The target was HmoA, a heme-degrading monooxygenase from Propionivibrio. The binder, an antibody Fv, was placed against a mostly helical surface bordered by strands and loops. The structures and outcomes described here came from computation, and none was measured in a laboratory.

Target sequence: MFKVILKRTVPAGKEKELLALVTQLRIGASGQEGYISGETLHNSAKPEEYVVISIWDSEKSWLDWLASEARIAVQTQIDELLGTPTICESYVYPHMTHTV

Starting Fv: VH: QVQLQQSGAELMKPGASVKISCKSTGYIFAYYFTEWIKQRPGHGLEWIGEIFPGFGITNYNEKFKGKATFTADTSSNTAYMQLSSLTFEDSAVYYCARLKRYSKSDSTDYWGQGTSVTVSS VL: DIVMTQSPSSLSASLGGRVTITCKASQDIGHNVGWYQHRPGKGPRLLIHYFKKLQPGIPSRFSGGGSGRDYSFNISNLEPEDIATYYCLQYYYGTTFGGGTKLEIK

In silico complex, binder last:
């Protein structure tokens, strides 16, 4: 399991357009091999701060999506809309052996 | 239209470090992996690793961990590879490239012209 | 890392002839293999993508095939400009070149 957290700052008045574009990303990602799920949230105290939490069966599946032209086309529109970059953080579950 | 332009040849001494640049034009640099490949005569091509500038994701061939370090500057559309603790085995031509990796795309590979690094005493 | 074992390491053939180069992956790579030409004094050139897809502008005398772990690359009707080193490349997980095949034409 490979979990990705995508962070975006959404200026006031651009929420509807952003959510439409994120929906397009989710539709595209749902057709990608290895996609598991995704959800879109915003920070309860800072509602301009949005996150998408997406789950993939592997890092390979995520990297294949990340480099896909379908994703790039929509992400280009998101970047133009927001004027600030999307921040990506990725996580894996700890291995069965507990290592520091 | 798509172009990767690399920095010029480097003549280096053992133990030094060198930084190779790869400037991209004709596409949005932040949205694509930039690959680094070593070509050493008699040893073939070796994939060193890659960087995804938009998210700062790096992947290294295990053989080159500790030898190569990738950075990128999205404002200048430039990827960098630093090679540390140079030895004569690091003498090679180094390429940056945007490799075609996905069967769903009709795009092709784009390669830089190569940067020759020569390590001699 | 996925190892790509390429065979042969070198070969010599006649003009108009045919050659076959193979790569065996250390695991199933799901057709995620490309074939590259590296001519002396030139940069590498992608010939075949996704095990059998010929790139635009590449002559049909180049071809690829295989499945699972076992992949092949063929050149028919050899021409003098085919003197080069040829590489397979897997991109299923990470990225790994084969050891290369140096082609000479006698």

Numbering is sequential along each chain; binder residues are marked VH or VL, and unmarked residues belong to the target. In the starting model, VH Y31 and VH Y32 lay against I72, while VH F33, VH F52 and VH F55 gathered around L66. VH Y102 met D64 and A67, VH S105 hydrogen-bonded to E69, and VL Y92 rested on K60. This design served as the first lead.

So here was the deal with VH Y102->H and VH K104->G, both in CDR-H3: the mutant was predicted to bind far worse. The tyrosine had hydrogen-bonded to D64 and packed against D64 and A67, whereas the lysine had only grazed Q32. The mutant could not be placed reliably on the target. Histidine's shorter reach may have mattered, as may the flexibility that glycine adds to a loop.

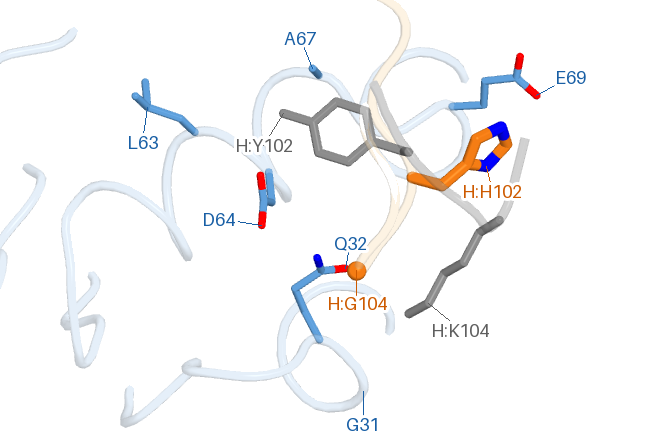
VH Y102->H and VH K104->G overlaid on the lead's pose near Q32, D64 and A67, with old side chains gray, new ones orange and target residues blue. Only one of the repeated predictions is pictured each time, with dashes for its possible hydrogen bonds; the description keeps to bonds found in a majority of the models.

Next came VH F55->L with VH Y102->G, and the resulting binder was predicted to be much looser than the current lead. VH F55, in CDR-H2, had covered a largely nonpolar patch of L6, W62, L66, T86 and C88. Leucine offers less surface than that ring, and glycine left no side chain to meet D64. No trustworthy pose emerged, and either loss could have been responsible.

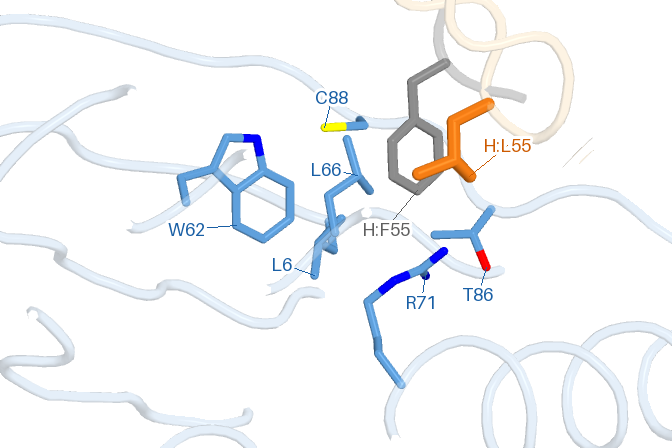
VH F55->L beside L6, W62, L66, T86 and C88.

The modelling suggested that VH F52->E with VH I57->T greatly loosened binding. In CDR-H2, the phenylalanine had packed against L66, and the isoleucine had brushed W62, L63 and L66. The mutant's position was uncertain. A charge and a hydroxyl were plausibly poor partners for these hydrophobic side chains.

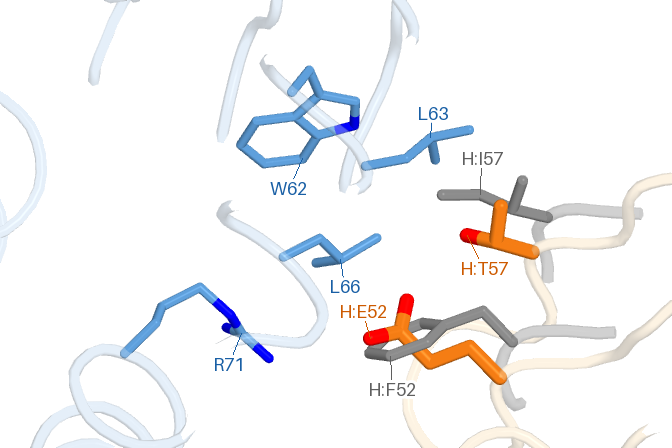
VH F52->E and VH I57->T overlaid on the lead's pose near W62, L63 and L66.

When the binder took on VH F52->R and VH G54->E, its predicted engagement was severely impaired. The arginine still packed against L66 and hydrogen-bonded to its backbone, but brought a positive charge close to R71. The glutamate, replacing a glycine that had skimmed T86, formed a salt bridge with R71. Elsewhere, VH R101 took over from VH F33 against A67, and the contacts from VH S105 to E69 and VL Y92 to K60 disappeared. The new interactions apparently could not offset the missing ring, the charge repulsion and these wider losses.

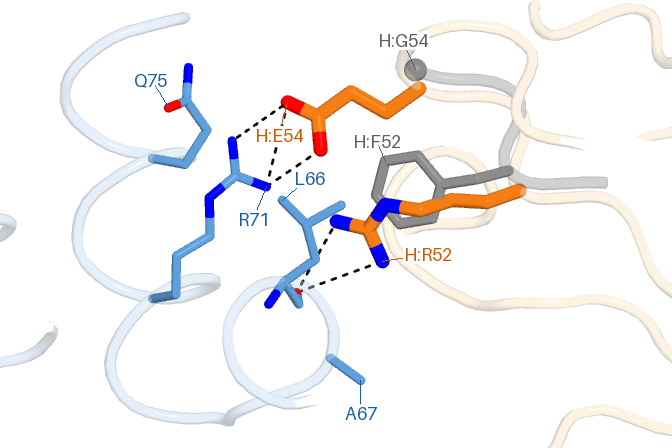
VH F52->R and VH G54->E beside L66, A67 and R71.

Following VH Y31->M and VH S107->Q, the complex showed much weaker predicted binding, with no dependable pose. VH Y31, in CDR-H1, had lain across I72, T76 and D79 and hydrogen-bonded to D79. Methionine can pack but has no hydroxyl to donate that bond. Since VH S107 in CDR-H3 had hardly reached E69, the tyrosine seemed the likelier loss.

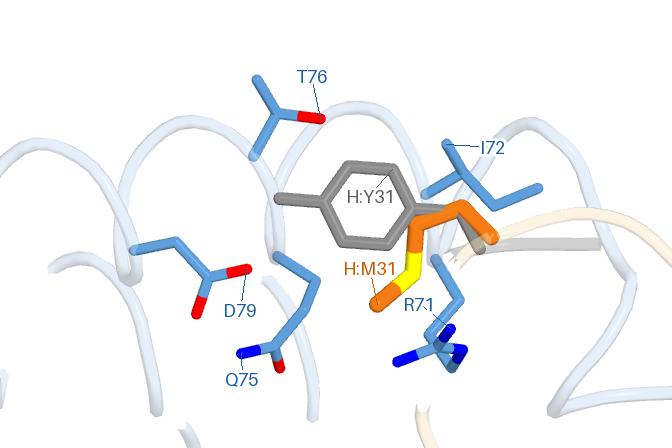
VH Y31->M overlaid on the lead's pose near I72, T76 and D79.

From what the model said, VH Y31->V with VH F52->I likely diminished binding sharply. Both swapped an aromatic ring for a smaller, branched side chain, and the binder's placement became unreliable. Hydrophobicity alone seemed insufficient to replace the packing on I72 and L66 and the hydrogen bond to D79.

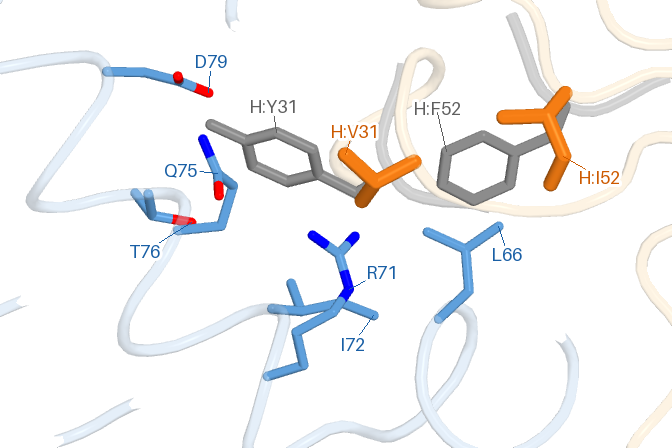
VH Y31->V and VH F52->I overlaid on the lead's pose near L66, I72 and D79.

As for VH A30->K with VL Y93->S, this mutant was predicted to bind better. The CDR-H1 alanine had made no lasting contact, but the long, positive lysine formed a salt bridge with D79. In CDR-L3, the serine gave up the tyrosine's faint touch on K60. VH F33 also gained packing on L63, while VH S105 lost its bond to E69. The salt bridge was the most plausible benefit, though it was never tested alone. Both mutations were carried forward.

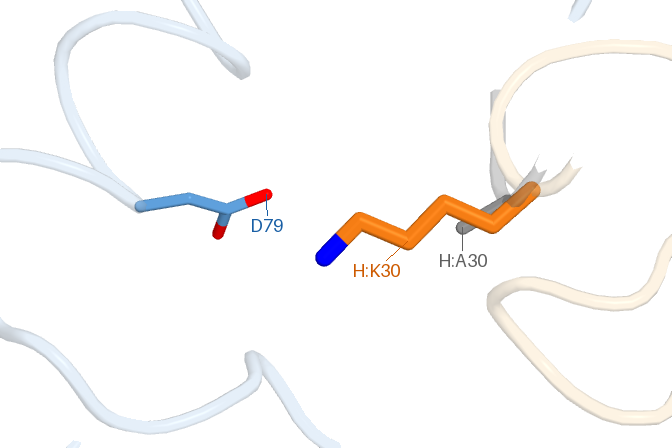
VH A30->K beside D79.

Evaluating VH F55->Y with VH R101->I gave a binder predicted to be tighter than the current lead. The tyrosine kept the ring against L6, L66, T86 and C88, though no longer W62, and added a hydrogen bond to R71. In CDR-H3, the arginine had lacked a stable contact, whereas the isoleucine hydrogen-bonded to K60 through its backbone. VL Y92 slipped from its packing on K60. A hydroxyl at the polar rim of a nonpolar patch made chemical sense, but either mutation could have helped, and both joined the lead.

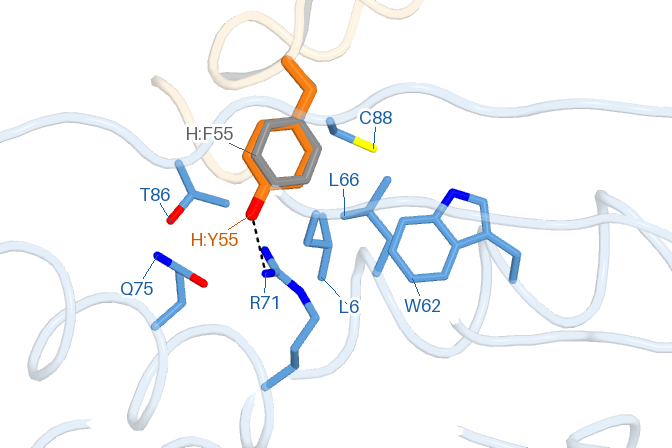
VH F55->Y beside L6, W62, L66, R71, T86 and C88.

The calculations suggested that VH Y32->D with VH F33->L, neighbours in CDR-H1, loosened binding drastically. In the current lead, the tyrosine packed against I72 and hydrogen-bonded to E69, and the phenylalanine covered L63 and L66. No convincing pose was found for the mutant. Aspartate may have been repelled by E69, and leucine may have underfilled the ring's space.

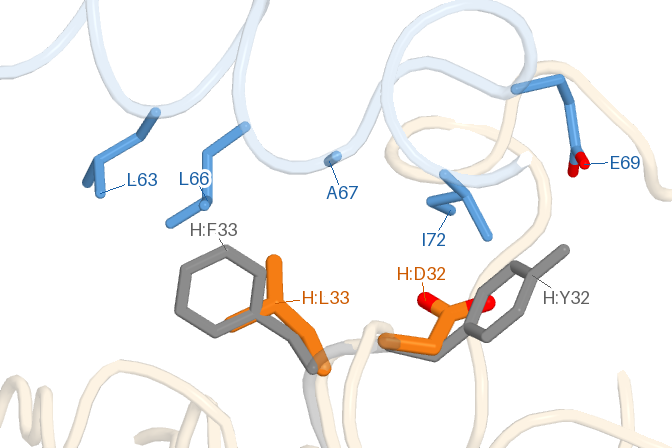
VH Y32->D and VH F33->L overlaid on the lead's pose near L63, L66, E69 and I72.

With VH F33->L and VL Y91->L, engagement was expected to be badly impaired, and the pose was unresolved. VL Y91, in CDR-L3, had hydrogen-bonded to K60 through its backbone, which leucine could in principle also do. Suspicion therefore fell on the lost VH ring against L63 and L66, although the VL ring might have supported its own loop.

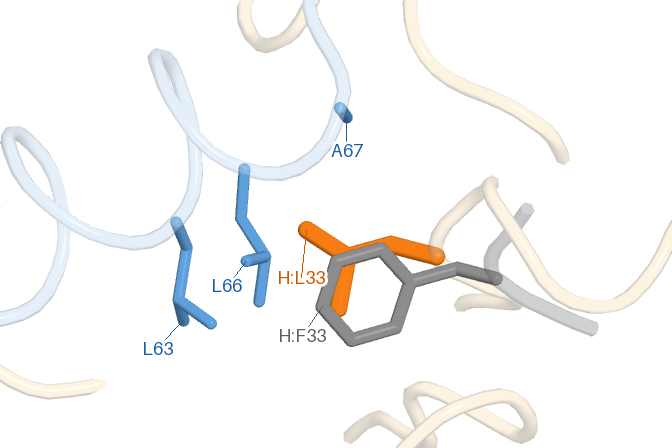
VH F33->L beside L63, L66 and A67.

After VH I28->T and VL H31->N, the complex showed weaker predicted binding. The CDR-H1 isoleucine had lightly touched I72 and T76, and threonine made no persistent contact. The CDR-L1 position engaged the target neither before nor after. A little nonpolar contact was lost, but the contacts offered no fuller explanation.

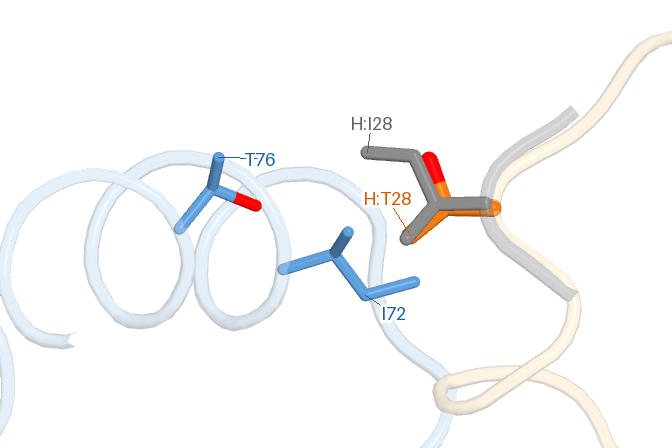
VH I28->T beside I72 and T76.

According to the model, VH Y31->R with VH Y32->H likely reduced binding by a wide margin. Both tyrosines had packed against I72, with VH Y31 also meeting Q75 and bonding to D79, and VH Y32 bonding to E69. Arginine might have paired with D79, yet no credible pose appeared. Charge complementarity seemingly could not replace the two tyrosines together.

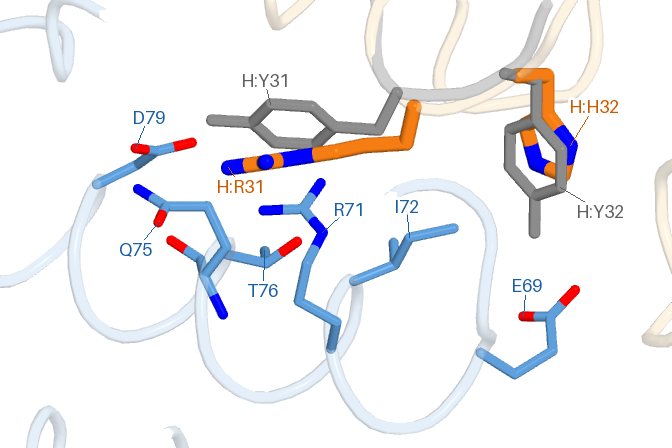
VH Y31->R and VH Y32->H overlaid on the lead's pose near E69, I72, Q75 and D79.

In the case of VH Y31->V with VH F52->P, the mutant was predicted to bind far worse and could not be positioned with confidence. Valine lacked the tyrosine's reach and hydroxyl for D79. Proline removed the ring from L66 and may also have distorted CDR-H2.

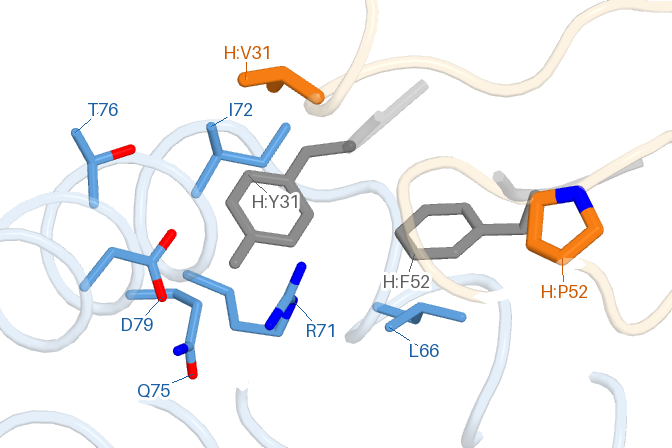
VH Y31->V and VH F52->P overlaid on the lead's pose near L66, I72 and D79.

The mutant combining VH Y55->K and VH I57->T was predicted to be a much looser binder than the current lead. The tyrosine had covered L6, L66, T86 and C88 and bonded to R71, while the isoleucine had grazed W62 and L66. No reliable pose remained. Lysine probably suited neither the nonpolar patch nor the positive charge of R71.

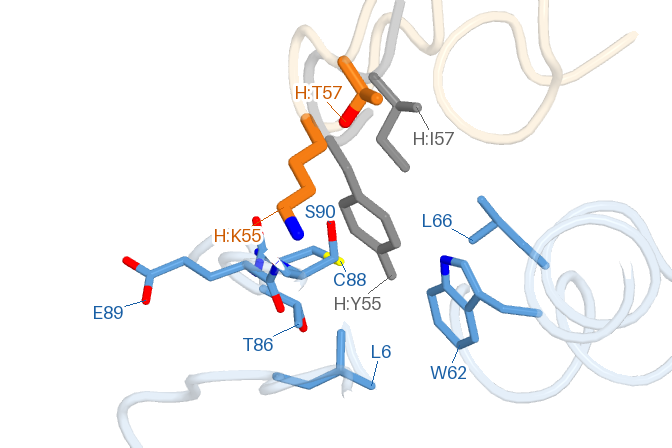
VH Y55->K and VH I57->T overlaid on the lead's pose near L6, W62, L66, T86 and C88.

The modelled complex suggested that VH F29->I with VL Y92->S tightened binding. The CDR-H1 position had no regular target contact with either side chain, and the CDR-L3 position only brushed K60 before and after. The contacts did not explain the gain, which may have been indirect. Both mutations were kept.

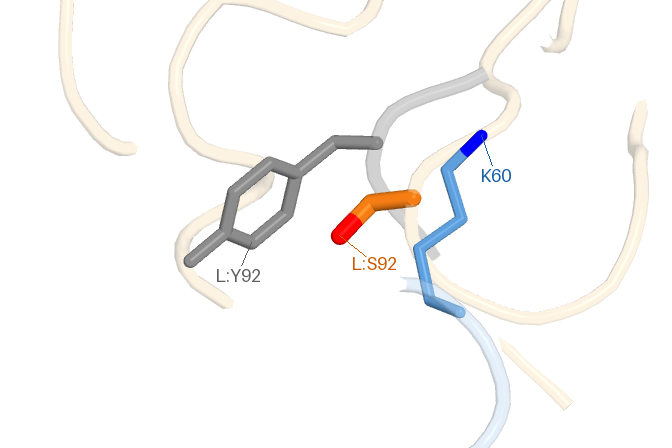
VL Y92->S beside K60.

That mutant was the best design overall, with a confidently modelled interface and far better predicted binding than the start. It carried VH F29->I, VH A30->K, VH F55->Y, VH R101->I, VL Y92->S and VL Y93->S.

Final Fv: VH: QVQLQQSGAELMKPGASVKISCKSTGYIIKYYFTEWIKQRPGHGLEWIGEIFPGYGITNYNEKFKGKATFTADTSSNTAYMQLSSLTFEDSAVYYCARLKIYSKSDSTDYWGQGTSVTVSS VL: DIVMTQSPSSLSASLGGRVTITCKASQDIGHNVGWYQHRPGKGPRLLIHYFKKLQPGIPSRFSGGGSGRDYSFNISNLEPEDIATYYCLQYSSGTTFGGGTKLEIK

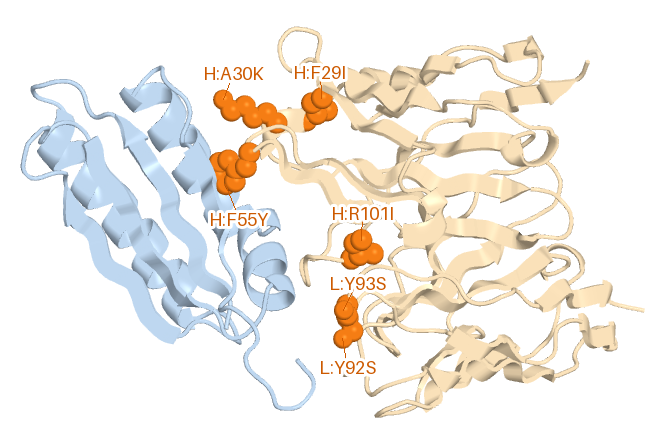
The final complex, with the target pale blue, the binder pale orange and the side chains that differ from the start shown as orange spheres.

Because mutations came in pairs, the preference at any single position remains an inference. The predictions favored an aromatic core: VH Y31 and VH Y32 against I72, VH F33 against L63, L66 and A67, VH F52 against L66, VH Y55 over L6, L66, T86 and C88, and VH Y102 against L63, D64 and A67. Around it they favored matched polar groups, namely VH K30 and the VH Y31 hydroxyl at D79, the VH Y55 hydroxyl at R71, and the backbones of VH I101 and VL Y91 at K60. Small serines were acceptable at VL 92 and VL 93.

The predictions disfavored replacing the core rings with smaller, aliphatic or charged side chains, placing positive charge near R71 or negative charge near E69, and putting threonine in place of VH I28 or VH I57. They favored keeping the rings in place and adding complementary polar contacts at their edges.